Mutating a nanobody against an HTH cro/C1-type protein

The target is an HTH cro/C1-type domain-containing protein from Alphaproteobacteria.

Target sequence: MLPVQCRMARVALNLGVRDLAVAAKVSTQTISRFERGDELKPSTIAAIRTALESAGVELIPENGGGPGVRLKKP

Starting nanobody, numbered sequentially along the chain: QVQLVESGGGLVQPGGSLRLSCAASGSTSIIILVGWYRQAPGEQRESVASMRRGGTEYYADSVKGRFTISRDNAKNTVALQMNSLKPEDTAVYYCHARKITASGNEHYWGQGTQVTVSS

Predicted starting complex, target first:
């Protein structure tokens, strides 16, 4: 998961940094650092990704197009 | 914990209208989806309409164009406007909310409100 995909997913879900931090059990600084491009532990990135996917997004890898996100149907 | 309280059900003639309302109260955790399900006697509970936190709306094919979901964030309520009602819409209607927690998703249900469409 790329920093830009995290920001895209949050906006698609209408989640603030604080909302995602609560859902992923991380600090708001952790989310902000990740979205700024700072290095995080792979386990921390996975926790953020899991929270976003549970909230209803699909992360789209680069596969002929750029990386993106998609809202899952409820 | 999230508590959901429905109102607005009743008896209406075919072609009539009803407006259901659901008031939400409770915890500091994140609600990501609100909506309405219905269950007729002998049938499985089915999704009718839902709205994401960001405002995207979803409808069952059988209600598209007749039902409209809406939200009032100031009152923490979600409503279902039901127009052009048919006997097939007769069911118990349930308010539903999906919340993210640290351990995954939690689902909350109202007690249900009866909607009866009959001549």
């Amino acid at each position: 998961m790329l920093p830009v995909q995290c920001r895209m997913a949050r906006v698609a879900l209408n989640l603030g940094v604080r909302d995602l931090a609560v859902a992923a059990k991380v600090s708001t600084q952790t989310i902000s650092r990740f979205e700024r491009g700072d290095e995080l532990k792979p386990s921390t990135i996975a926790a953020i990704r899991t929270a976003l996917e549970s909230a209803g997004v699909e992360l789209i890898p680069e596969n002929g197009g750029g990386p993106g996100v998609r809202l899952k149907k409820p | 914990q999230v508590q959901l309280v429905e109102s607005g059900g009743g008896l209406v003639q075919p072609g009539g209208s009803l407006r259901l309302s659901c008031a939400a109260s409770g915890s500091t955790s994140i609600i990501i989806l609100v909506g309405w399900y219905r269950q007729a006697p002998g049938e499985q509970r089915e999704s009718v309409a839902s709205m994401r936190r960001g405002g995207t709306e979803y409808y069952a094919d059988s209600v598209k164009g007749r039902f409209t979901i809406s939200r009032d964030n100031a009152k923490n309520t979600v409503a279902l406007q039901m127009n052009s009602l048919k006997p097939e819409d007769t069911a118990v209607y349930y308010c539903h909310a999906r919340k993210i927690t640290a351990s995954g998703n939690e689902h909350y249900w109202g007690q249900g409100t009866q909607v009866t469409v009959s001549s």

Nothing here is measured: every structure and every effect on binding is a model's prediction.

Y58M and A102L together may make the binder far less potent than the starting design. Originally, Y58 in CDR2 rests on the target's P74, and A102 in CDR3 on its K25. The mutant has no reliable pose, so neither mutation can be singled out.

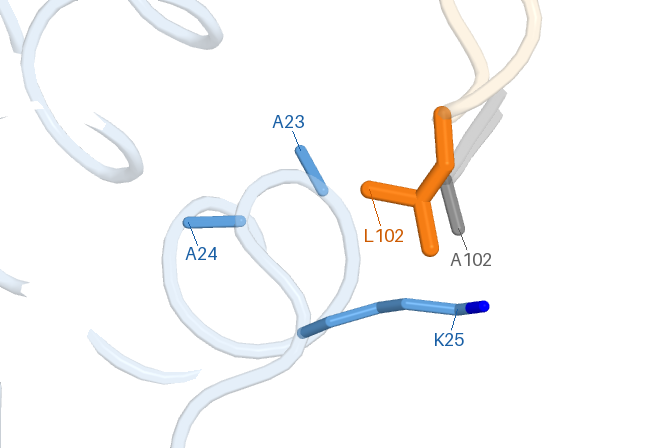
A102L near target A23, A24 and K25, overlaid on the earlier pose, with the old side chain gray, the new one orange and the target blue. The close-ups each come from a single predicted structure, whose polar contacts are dashed; the discussion ignores those that don't recur across predictions.

Relative to the starting design, G54I weakens the predicted interaction. G54 in CDR2 only grazes the target's N14. A branched side chain may not fit there, though the mutant's pose is too uncertain to tell.

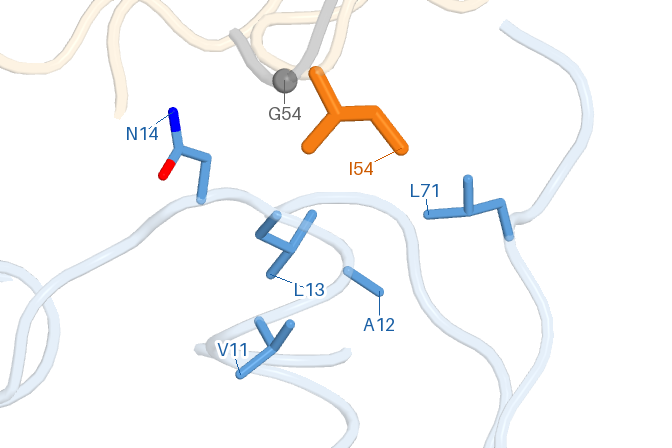
G54I beside target A12, L13 and N14.

For the R52M mutant, predicted binding stays about the same. R52 in CDR2 lies against the target's L71 and hydrogen-bonds to its K72 backbone. Methionine keeps only the packing, but a new hydrogen bond from binder R98 to the target's S54 backbone may compensate. The starting design stays.

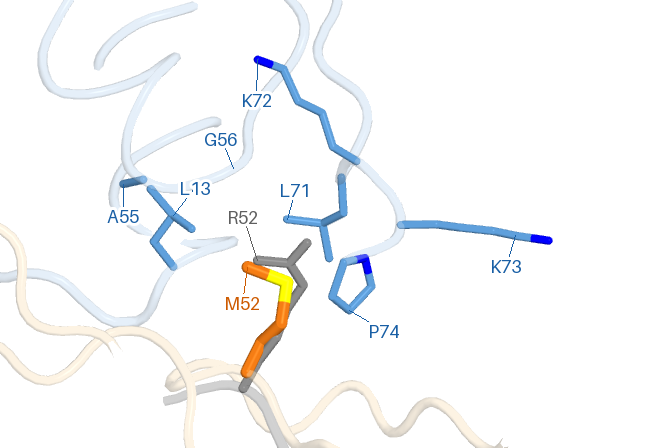
R52M among target L13, L71 and K72.

The I30M and R52Y mutant gains a great deal of predicted affinity. In CDR1, M30 touches the target's D19 as isoleucine did. Y52 keeps arginine's contacts with target L71 and K72 and also reaches L13. Binder I32 trades target A55 for L13 and L15, while binder S50 meets P74. The broader hydrophobic contact probably helps, though this mutant cannot divide the credit. Both mutations enter the best design so far.

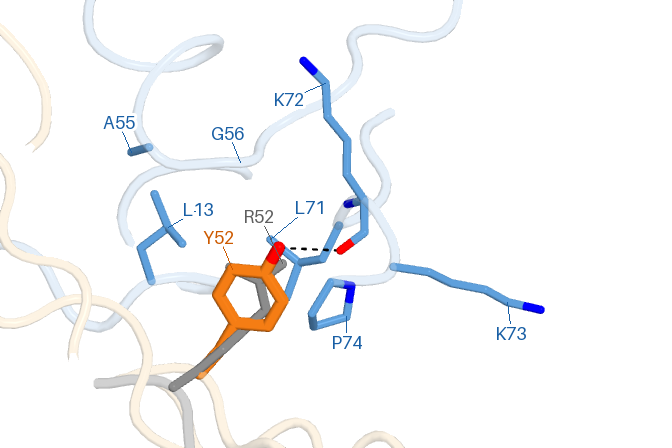
R52Y among target L13, L71 and K72.

With Y58F, the modelled interface binds better. Y58 by now touches the target's K73 and P74. Phenylalanine keeps both and adds L71, while binder Y52 picks up target G56. Dropping the hydroxyl may let the ring settle against this greasy surface. Y58F is carried forward.

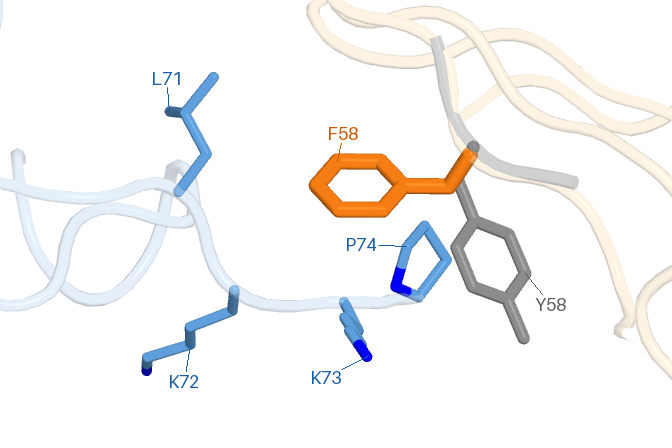
Y58F beside target L71, K73 and P74.

G54F may leave the binder much less potent than the best design so far. Glycine skims the target's A12, L13 and N14, whereas the ring presses on V11 and N14. CDR3 gains some packing, but binder R53 loses target L13 and its salt bridge to D19, and binder Y52 loses G56. The bulk seems to unseat the loop.

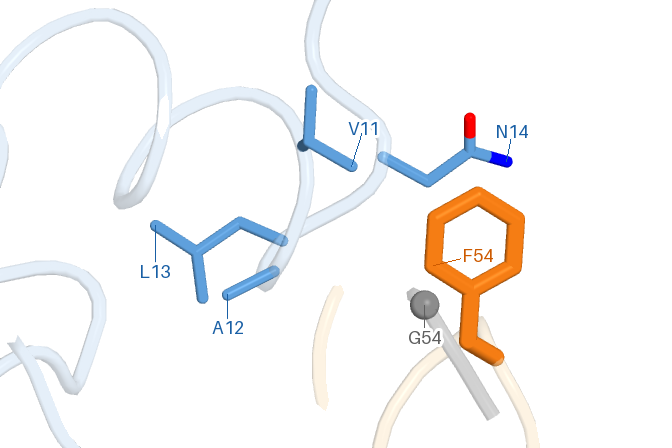
G54F against target V11 and N14.

Relative to the best design so far, F58D makes the predicted interaction far weaker. Aspartate forms a salt bridge with the target's K73 and still touches P74, but gives up L71. An exposed charge pair is probably poor payment for the ring's packing.

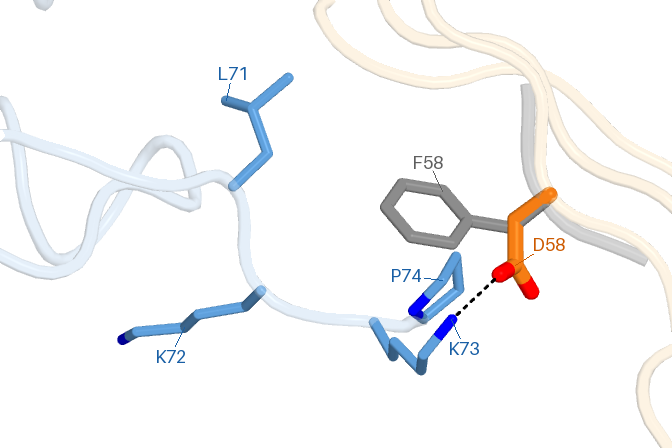
F58D beside target L71, K73 and P74.

For the I100L mutant, binding probably improves. In the best design so far, I100 in CDR3 rests on the target's A55, while leucine covers A23, S54 and A55. Branching one carbon farther from the backbone apparently suits these small helical residues. I100L is kept.

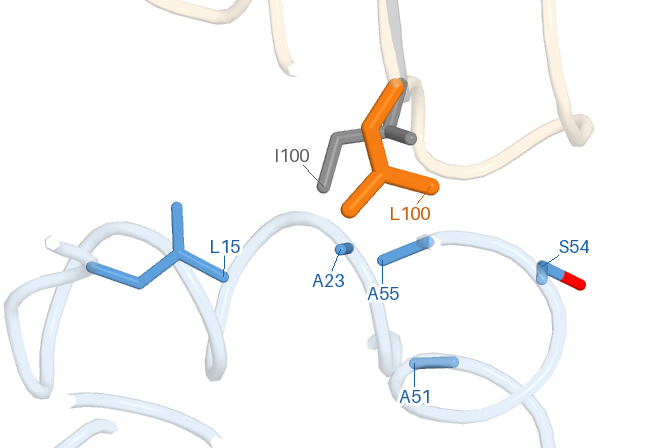
I100L facing target A23, S54 and A55.

The M30I and R53F mutant is expected to lose much affinity. M30 touches the target's L15 and D19, and isoleucine retains only D19. R53 lies along target L13 and N14, with a hydrogen bond to the N14 backbone and the salt bridge to D19; phenylalanine makes neither bond and hardly any contact. Binder I32 also loses target L15, and binder L100 loses S54. Either mutation could be responsible.

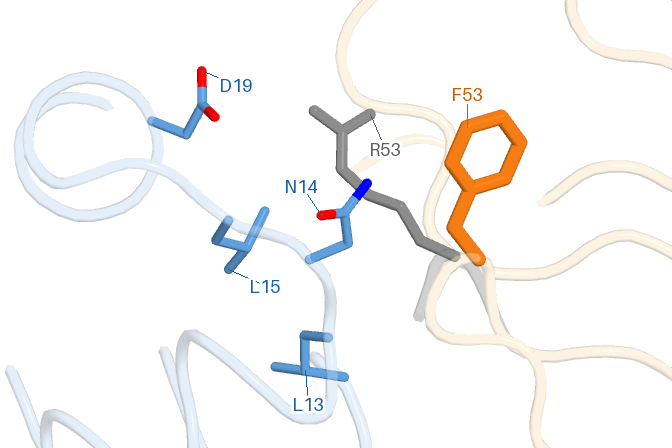
R53F near target L13, N14 and D19.

With Y52L, the predicted interface binds far worse. Leucine still reaches the target's L13 and L71 but cannot replace tyrosine's hydrogen bond to K72. Binder M30 and R53 also slip off target L15 and L13, respectively. Hydrophobicity alone seems insufficient here.

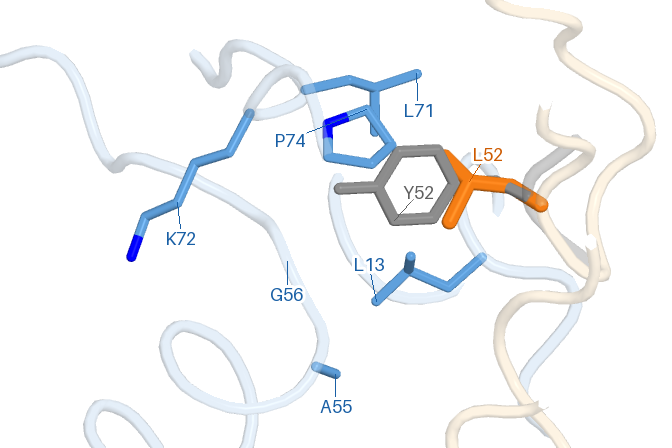
Y52L among target L13, L71 and K72.

Y52M and R53Y together may render the binder far less potent than the best design so far. M52 holds the target's L71 but loses L13 and the K72 bond. Y53 gives up arginine's bonds and just brushes target N14. Binder I32, R98 and L100 lose contacts too, and the two mutations cannot be judged separately.

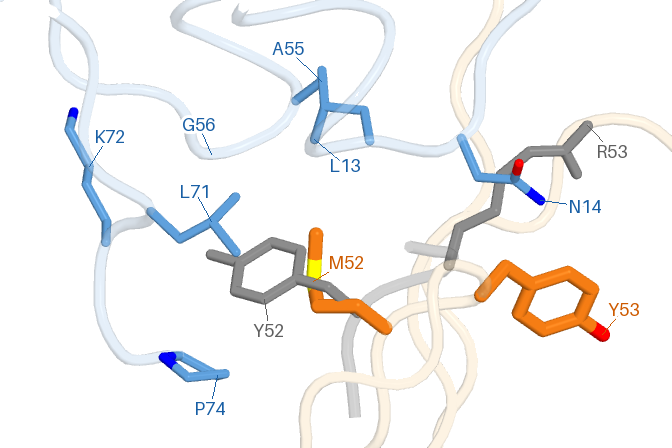
Y52M and R53Y near target L13, N14, L71 and K72.

Y52I makes the computed interaction much weaker than in the best design so far. Of tyrosine's partners on the target, L13, L71 and K72, only L71 remains. Isoleucine is probably too short to span the site, and its side chain cannot hydrogen-bond.

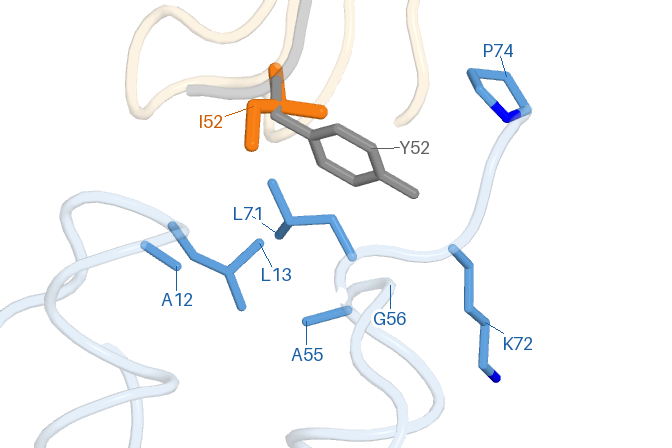
Y52I among target L13, L71 and K72.

For the G54M mutant, predicted binding deteriorates sharply. Methionine leans on the target's N14, which glycine only skims. Binder L100 gains target L15, but binder I32 loses it, R53 loses target L13 and D19, and binder K64 approaches the like-charged target K73. Even a flexible side chain appears to shift the binder.

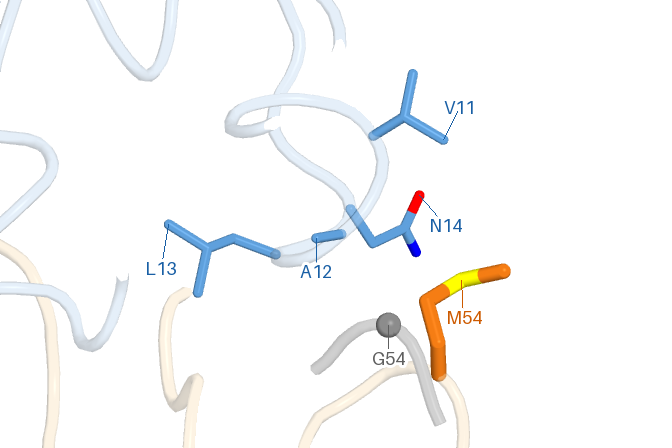
G54M beside target L13 and N14.

The G54L mutant loses predicted affinity. Leucine also settles on the target's N14, and again binder I32 loses target L15 while R53 loses L13 and D19. Every larger residue tried in place of this glycine does worse, suggesting that the loop needs a close approach.

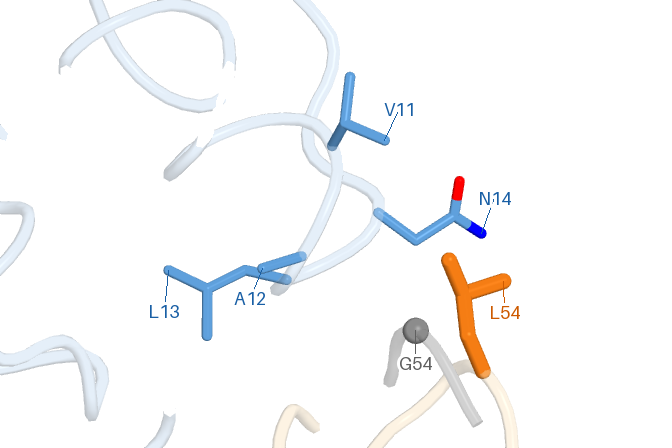
G54L beside target L13 and N14.

With Y52R, the modelled interface binds far worse. Arginine preserves the contact with target L71 and the K72 hydrogen bond, but misses L13. Binder M30 and I32 lose target L15, and binder R53 loses L13. This reversal isolates tyrosine's value, which seems to lie in combining a broad ring with the hydrogen bond.

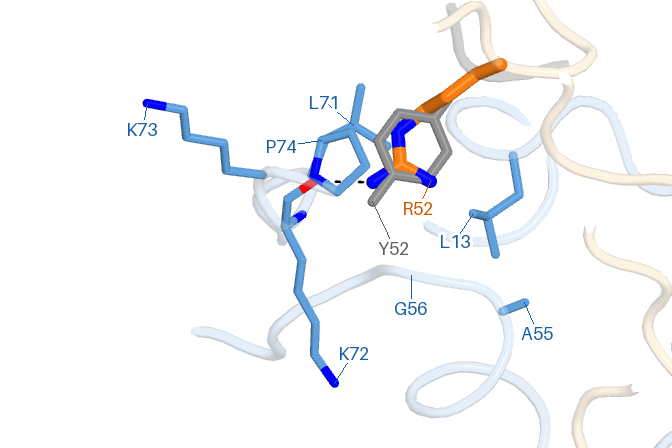
Y52R among target L13, L71 and K72.

R53G may make the binder more potent than the best design so far. Glycine surrenders arginine's packing and its bonds to the target's N14 and D19, and binder L100 loses target S54. In exchange, binder G54 forms a backbone-to-backbone hydrogen bond with target A12, M30 reaches target V22, and Y52 reaches P74. Removing the side chain probably lets the loop sit closer. The salt bridge proves dispensable, so crowding is the likelier problem in the G54 mutants. R53G is kept.

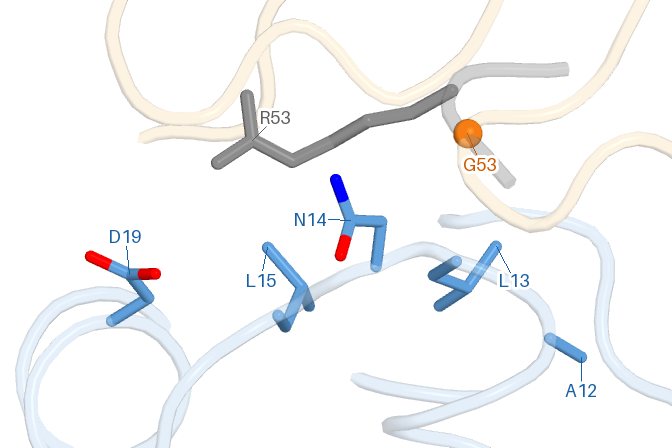
R53G near target A12, L13, N14 and D19.

The best design overall carries I30M, R52Y, R53G, Y58F and I100L. It is predicted to bind far better than the start, with a confidently modelled interface.

Final sequence: QVQLVESGGGLVQPGGSLRLSCAASGSTSMIILVGWYRQAPGEQRESVASMYGGGTEFYADSVKGRFTISRDNAKNTVALQMNSLKPEDTAVYYCHARKLTASGNEHYWGQGTQVTVSS

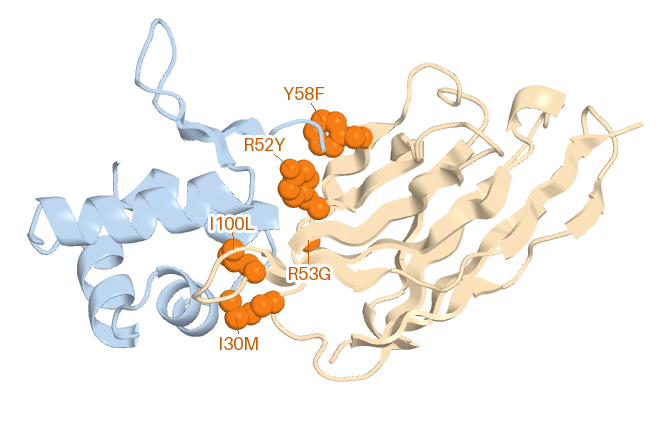
The final complex, with the target pale blue, the binder pale orange and the mutated side chains as orange spheres.

On this target, the predictions favor hydrophobic packing supported by hydrogen bonds to the backbone. Binder position 52 wants tyrosine, which spans target L13, L71 and P74 while bonding to K72. Position 58 prefers phenylalanine against target L71, K73 and P74, and position 100 prefers leucine over isoleucine against target A23 and A55. Glycines at binder positions 53 and 54 suit the close approach to target A12. In CDR1, M30 covers target D19 and V22, and I32 covers L13, L15 and A55, though neither is tested alone.

The predictions argue against bulk at binder position 54, aliphatic residues or arginine in place of Y52, and trading the ring at 58 for a negative charge. Aromatics at 53 also appear only in mutants expected to bind far worse, though always alongside another mutation. Here, a close fit seems to be worth more than a salt bridge.